User: The target is an acyl carrier protein from Streptomyces.

Target sequence: MAVFDPSALLALPHDVSVLRALDVGVRAQILESRLCRTLGRALGVPPAHRIPADRPLRVLGVDSLLALHLKQQLERALRVRTVAHDQLREATLAQLAALLAEEVARPQEAAAAGVAGR

Starting antibody Fv, numbered sequentially along each chain: VH: QVQLVQSGAEVKKPGSSVKVSCKASGGTSTVLAASWVRQAPGQGLEWMGGIVPRSGTANYAQKFQGRVTITADESTSTAYMELSSLRSEDTAVYYCARLLLFDDPDDSDSDIVMEIWGQGTTVTVSS VL: QSALTQPASVSASPGQSITISCTGTSSDIGDYDSVSWYQQHPGKAPKLLIFDNRIRQSGVSHRFSGSKSGNTASLTISGLQAEDEADYYCASGSGDIRQVFGTGTKVTVL

In silico complex, binder last:
């Protein structure tokens, strides 16, 4: 029985700082690869049929509930902020990976200030 | 920026042991997960084993099981490889490489990348 | 356990493209396995080129590309240049940080 497990979204080292030490382009490619693998498992797609990174998430079958779960888990796991889940559905995995690669390198000011998330 | 600096060349007699060090320097790295790879003259690369200091887990290639010991000292960012009962066919260049590891709790596979390599240590075993 | 199979040598003229194959069993190079590629010039340590099948390391020329299909990974060098003359190794990981190298390919630029 395949249940979406948000904690398995990214295969990251225990310390996000490893991603911060990488060049942003390499960081984005790693995040894209991981997002493709994890989303493919969540959607029941065999690994030989790689999820395309250039299509909007809504076209890949990500509904509003799955998008909300994806947003919440990405923000928690990477300690970042992303766009609203409706906007997330319009992004491609490549665009999301690029956004996350930039956001991972940002100072954690907003989290420390208790700013309401999006 | 991060460099792996290995200990110097060694000449050893058959039956003895050698211990090669590999120190990460230059950068903010505090932990060195490492693989050890050797290359005999004119031959290809051969994986010997590796260690993840955080878990304390070391794994060895079957060929070297019982003769190789890989350890790490987290306080100095240094990994060590000791090979015992040396034979002439152990003459090789020994490399360490820093591992970039990505664990997937829901996937038994690990992505392993030998990101940065040391300069190599030549070990010559001769009578 | 067994080394991954690579051609012993590949040669081509400057400006041409070459492809180096790396073949294993389904347990060595399966659907979930990540393949990396290393370049080694004579007397030098190996250098990472490609990892996770197709991700290029920082500072590596876009002339290098990687792919995987079935149990075979491939490294392609386009626009071959003299400095590409080197040995090339693939590697695939298996559980518990274990690694298997390919047999190596000597690339000669004619």
């Amino acid at each position: 029985m395949a249940v979406f497990d948000p904690s398995a979204l990214l295969a990251l080292p225990h310390d996000v700082s490893v991603l911060r030490a990488l060049d942003v382009g390499v960081r984005a490619q790693i995040l894209e690869s991981r997002l493709c693998r994890t989303l493919g498992r969540a959607l029941g797609v065999p690994p030989a049929h790689r999820i395309p990174a250039d299509r909007p998430l809504r076209v890949l079958g990500v509904d509003s509930l799955l998008a909300l779960h994806l947003k919440q888990q990405l923000e928690r796991a990477l300690r970042v902020r992303t766009v609203a889940h409706d906007q997330l559905r319009e992004a491609t995995l490549a665009q999301l990976a690029a956004l996350l690669a930039e956001e991972v390198a940002r100072p954690q000011e907003a989290a420390a200030a208790g700013v309401a998330g999006r | 920026q991060v460099q792996l600096v290995q200990s110097g060349a060694e000449v050893k007699k058959p039956g003895s042991s050698v211990k090669v060090s590999c120190k990460a320097s230059g950068g903010t790295s505090t932990v060195l997960a490492a693989s050890w790879v050797r290359q005999a003259p004119g031959q290809g690369l051969e994986w010997m084993g590796g260690i993840v200091p955080r878990s304390g887990t070391a794994n060895y290639a079957q060929k070297f099981q019982g003769r190789v010991t890989i350890t790490a000292d987290e306080s100095t960012s240094t990994a060590y490889m000791e090979l015992s009962s040396l034979r002439s066919e152990d003459t090789a260049v020994y490399y360490c490489a820093r591992l970039l590891l990505f664990d997937d709790p829901d996937d038994s596979d690990s992505d392993i990348v030998m990101e940065i390599w040391g300069q190599g240590t030549t070990v010559t075993v001769s009578s | 356990q067994s080394a991954l199979t690579q051609p012993a040598s590949v040669s081509a003229s400057p400006g041409q493209s070459i492809t180096i194959s790396c073949t294993g069993t389904s347990s060595d190079i399966g659907d979930y396995d990540s393949v990396s590629w290393y370049q080694q010039h004579p007397g030098k340590a190996p250098k990472l080129l490609i990892f996770d099948n197709r991700i290029r390391q920082s500072g590596v020329s876009h002339r290098f590309s990687g792919s995987k299909s079935g149990n075979t990974a491939s490294l392609t060098i386009s626009g071959l240049q003299a400095e590409d003359e080197a040995d090339y190794y693939c590697a695939s990981g298996s559980g518990d940080i274990r690694q298997v190298f390919g047999t190596g390919t000597k690339v000669t630029v004619l």

Model: Every structure and binding effect described here is a computational prediction rather than a measurement.

User: What does VH L100Q do in CDR-H3?

Model: It gives a predicted loss in binding. A hydrophobic side chain becomes a polar amide, but neither the variant nor the starting design docks reliably, so contacts cannot say why. The starting design remains the template, the best design so far.

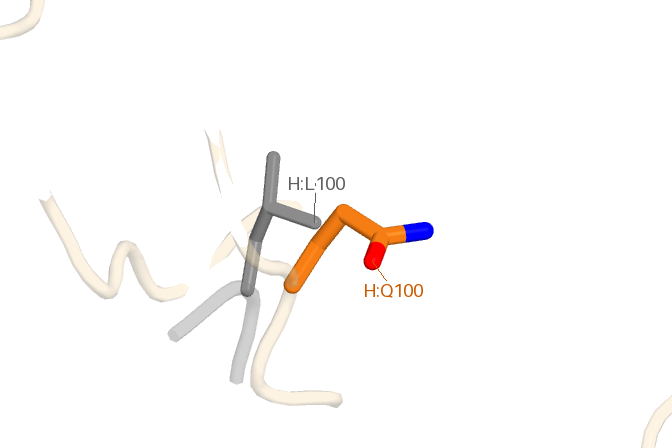
VH L100Q, with the old binder overlaid on the new pose, old side chain gray and new orange; target residues, blue in these close-ups, are too distant to appear. Dashes in these pictures mark polar contacts in a single prediction; the discussion ignores those that don't recur across predictions.

User: What about VH L100W with VL Y32S, I55K and Q57I?

Model: This variant is expected to be a weaker binder. The substitutions span CDR-H3, CDR-L1 and CDR-L2, and with its placement uncertain, none can be singled out.

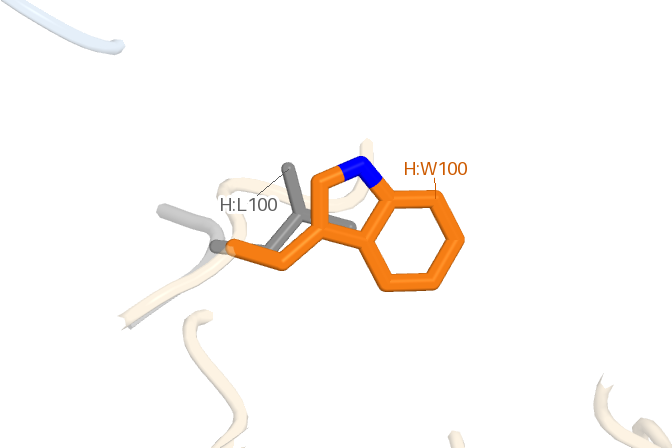
VH L100W, with the old binder overlaid on the new pose and no target residue in range.

User: And VH L100Y with VH F102D?

Model: Predicted affinity decreases. CDR-H3 gains one ring and trades another for a negative charge, but there is no dependable model of what either touches.

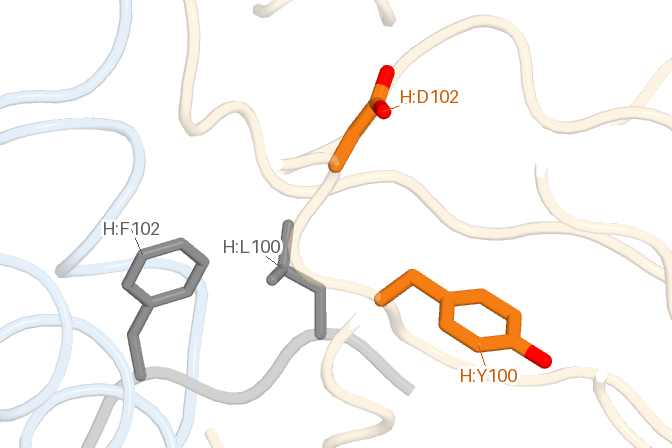
VH L100Y and F102D, with the old binder superimposed on the new pose and no target residue nearby.

User: How does VH L100F fare alone?

Model: It is predicted to impair binding. Phenylalanine keeps the position hydrophobic, so that property alone seems insufficient, though the binding mode is still unresolved.

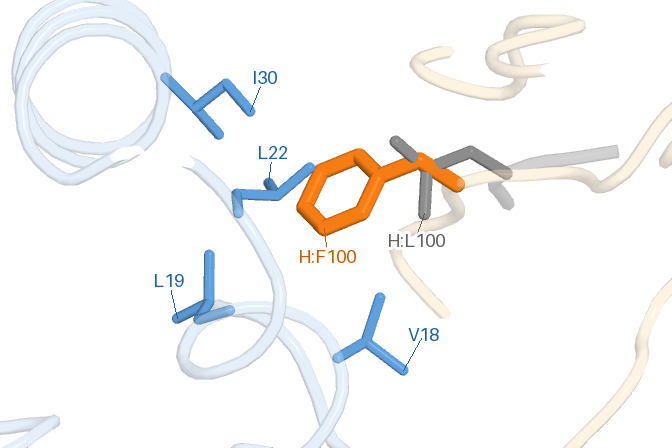
VH L100F with target V18, L19, L22 and I30.

User: What happens with VL R54D and R56L?

Model: The pair brings a predicted loss. CDR-L2 gives up two positive charges and takes on a negative one, with no trustworthy contacts to explain the result.

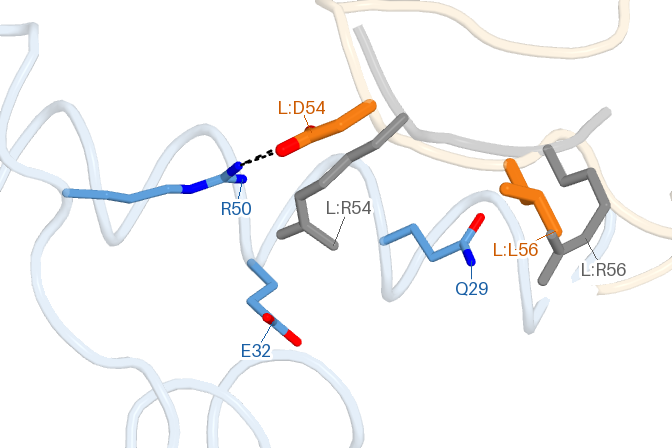
VL R54D and R56L with target Q29, E32 and R50.

User: How about VH F102Y, D107W and D111Y with VL R56N?

Model: A weaker binder is expected. Two CDR-H3 aspartates become aromatic, among other changes, but the complex remains too uncertain to assign a cause.

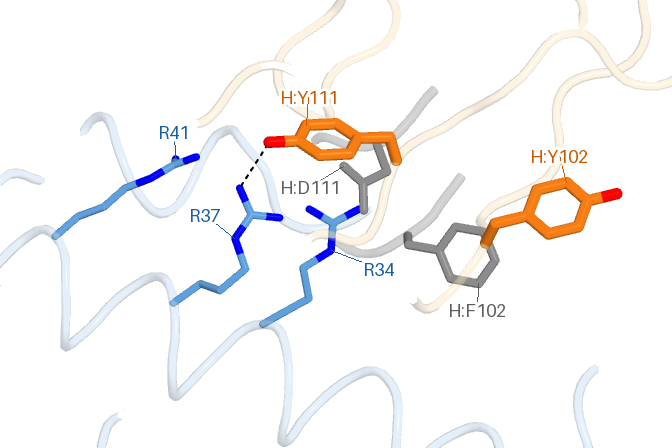
VH F102Y and D111Y near target R34, R37 and R41, with the old binder overlaid on the new pose.

User: And VH L101I, D107V and D111Y with VL Q57L?

Model: Predicted affinity is essentially unchanged. The substitutions could be individually neutral or could cancel out, and no clear docking emerges. The template is still the starting design.

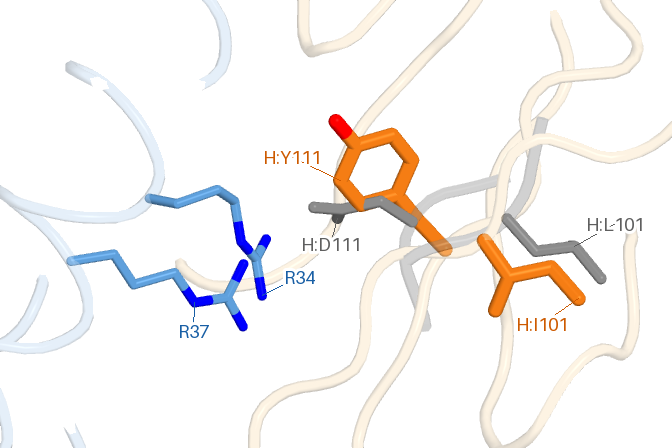
VH D111Y and L101I with target R34 and R37.

User: What does VH D106Y do?

Model: It is predicted to improve binding. A credible pose now appears, with this CDR-H3 tyrosine resting against target A8 and R41, both in helices. Its broad ring can cover an alanine methyl and an arginine side chain in a way aspartate cannot, which may help settle the loop. This variant becomes the template.

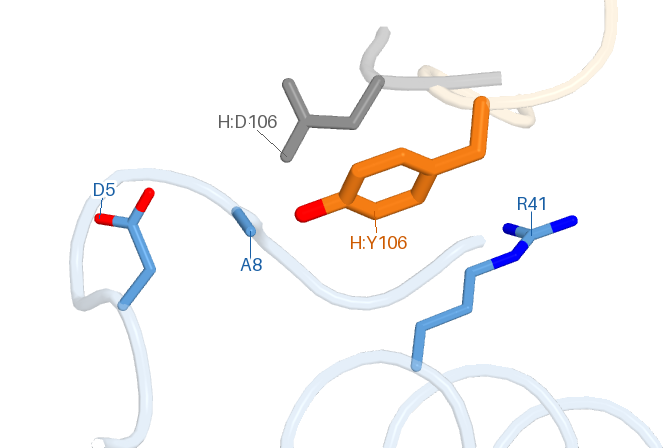
VH D106Y with target D5, A8 and R41.

User: What about VH L101V with VH E115M?

Model: The result is a large predicted gain. In CDR-H3, L101 only grazes target P13 and H14, whereas V101 sits against H14 and forms a backbone-to-backbone hydrogen bond with it. M115 lies against target L22, which E115 merely brushes. A shorter side chain may let the two loops approach, and methionine suits a leucine neighbor better than a charged glutamate does, but their contributions cannot be separated.

Elsewhere, VH R54 meets target H14, VH F102 meets L12, and VH R98 forms a salt bridge with D15. VH D104 loses target A11 and R41, and VH Y106 leaves A8. Both substitutions enter the template.

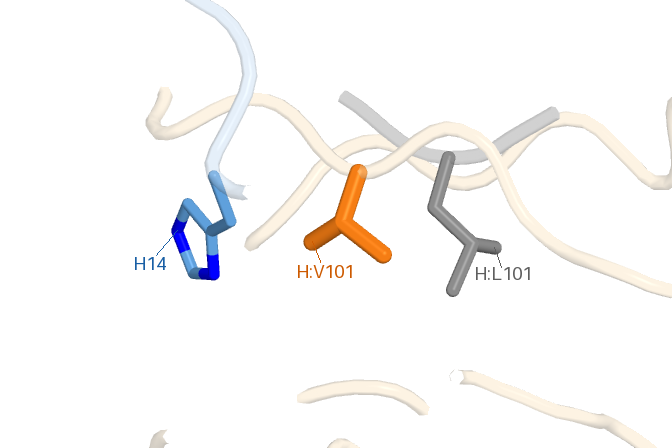
VH L101V with target H14.

User: What happens with the reversion VH Y106D?

Model: Predicted affinity decreases sharply. In the current template, the tyrosine contacts target R37, R41, P46 and P47 and hydrogen-bonds to the backbone of G40, R41 and V45. Aspartate makes no lasting contact, and VH R54, V101 and D103 all lose interactions with target H14. The tyrosine appears to anchor the whole loop, which a negative charge fails to do despite the nearby arginines. Y106 stays.

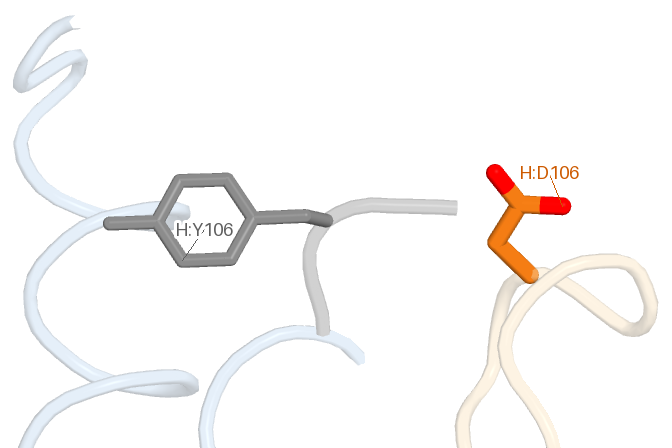
VH Y106D, with the old binder overlaid on the new pose and no target residue close enough to show.

User: How does VH L100Y fare on this template?

Model: It is expected to weaken binding. Leucine touches target V18, and tyrosine reaches L22 as well, but the pose shifts. VH F102 gains target V18, L19 and a backbone hydrogen bond to R34. Meanwhile, VH R54 leaves target H14, VH V101 loses its backbone bond to H14, and the salt bridge from VH R98 to D15 breaks. Accommodating the rigid ring may cost more than the added contacts repay, so leucine is kept.

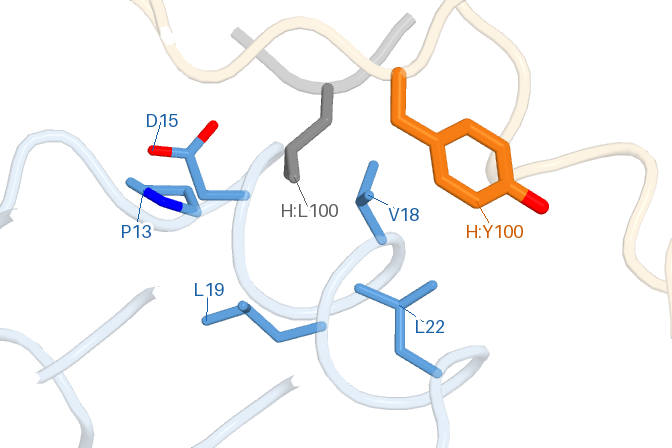
VH L100Y with target P13, D15, V18, L19 and L22.

User: And VH D103E?

Model: There is no appreciable change in predicted affinity. The CDR-H3 aspartate hydrogen-bonds to target H14 and has a backbone hydrogen bond with R34, while the longer glutamate lies against A11 instead. VH V101 also loses H14, and VH P105 loses R41. These contacts do not explain the even result, and the template is unchanged.

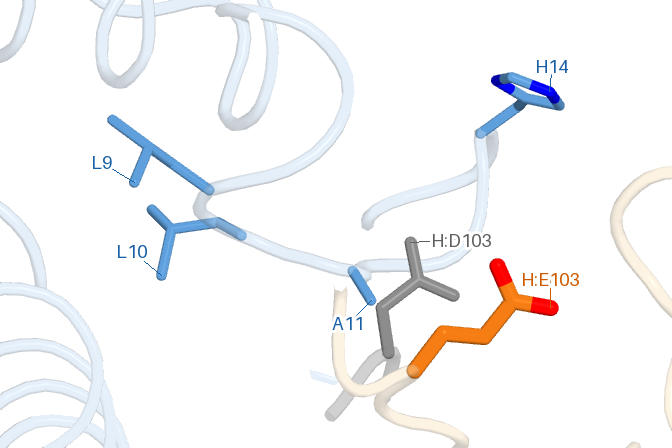
VH D103E with target L9, L10, A11 and H14.

User: What about VH L100M, D103E and S108G with VL D31R?

Model: Together they are expected to make a stronger binder. VH M100 touches target P13, V18 and L22, where leucine reaches only V18; a flexible, unbranched chain plausibly fits this hydrophobic patch better than a ring. VH E103 rests against target H14 without the aspartate's hydrogen bonds. VH 108 has no persistent contact before or after, and VL R31 in CDR-L1 gives up the aspartate's contact with target P47.

VH D104 regains its salt bridge with target R41, and VL D33 gains a salt bridge and a backbone hydrogen bond with R37, while VH P105 leaves both arginines. No single substitution can take the credit, and all four join the template.

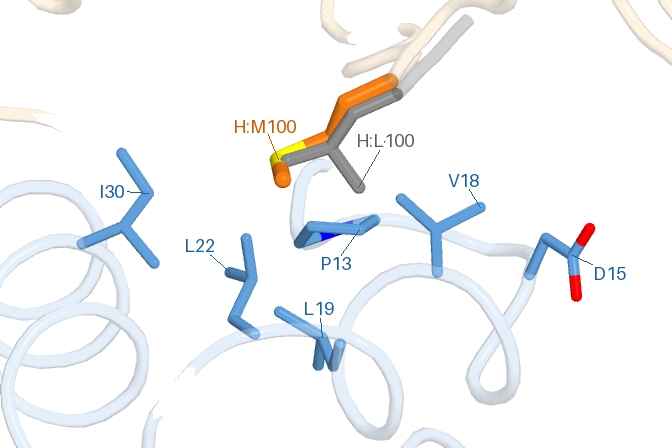
VH L100M with target P13, D15, V18, L19, L22 and I30.

User: What does VL S34F do?

Model: It causes a large predicted loss. The CDR-L1 serine hydrogen-bonds to target R34, whereas phenylalanine just leans against R34 and R37. VL D33 loses both its bonds to target R37, and VH M100 loses P13. New contacts from VH D104 to R37 and VH D111 to R34 evidently do not compensate. The ring probably crowds a polar network that the small hydroxyl supports, so serine stays.

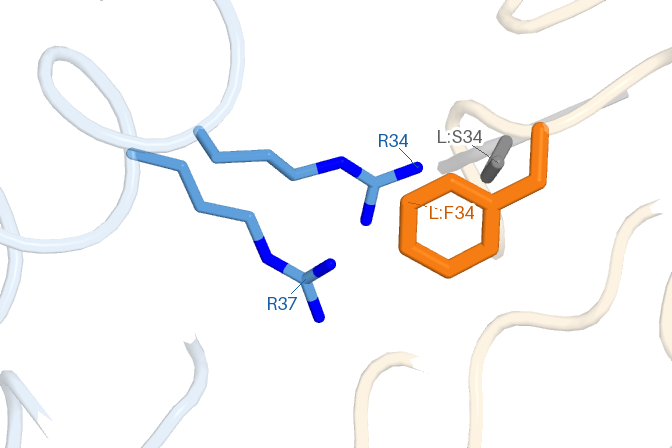
VL S34F with target R34 and R37.

User: Which design is best overall?

Model: The best carries VH L100M, L101V, D103E, D106Y, S108G and E115M with VL D31R. It has a confidently modelled interface and is predicted to bind far more strongly than the starting design.

Final sequence: VH: QVQLVQSGAEVKKPGSSVKVSCKASGGTSTVLAASWVRQAPGQGLEWMGGIVPRSGTANYAQKFQGRVTITADESTSTAYMELSSLRSEDTAVYYCARLMVFEDPYDGDSDIVMMIWGQGTTVTVSS VL: QSALTQPASVSASPGQSITISCTGTSSDIGRYDSVSWYQQHPGKAPKLLIFDNRIRQSGVSHRFSGSKSGNTASLTISGLQAEDEADYYCASGSGDIRQVFGTGTKVTVL

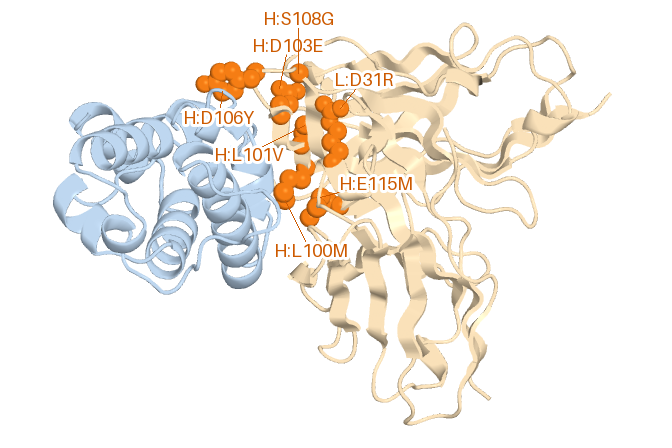
The whole final complex, with the target pale blue, the binder pale orange and side chains that differ from the start as orange spheres.

User: What does this target want from a binder?

Model: The predictions favor hydrophobic side chains against its nonpolar surface. VH M100 covers target P13, V18 and L22, VH F102 meets L12, P13, I30 and R34, and VL F51 and I55 also contact I30.

Around the target's helical arginines, they favor acidic and small polar partners. VH D104 pairs with R41, VH D111 with R34, VL D33 with R37, and VL D52 with both R34 and R37, while VL S34 hydrogen-bonds to R34. Most of these positions are not varied alone, so their roles rest on the modelled structure.

Tyrosine at VH 106 has the clearest support, although its partners vary between models; in the final one it contacts target D5 and A8 and hydrogen-bonds to D5 and S7. VH V101 and M115 are favored as a pair, and VH 103 tolerates either acid. The predictions argue against aspartate at VH 106, glutamine or aromatic rings at VH 100, and phenylalanine at VL 34.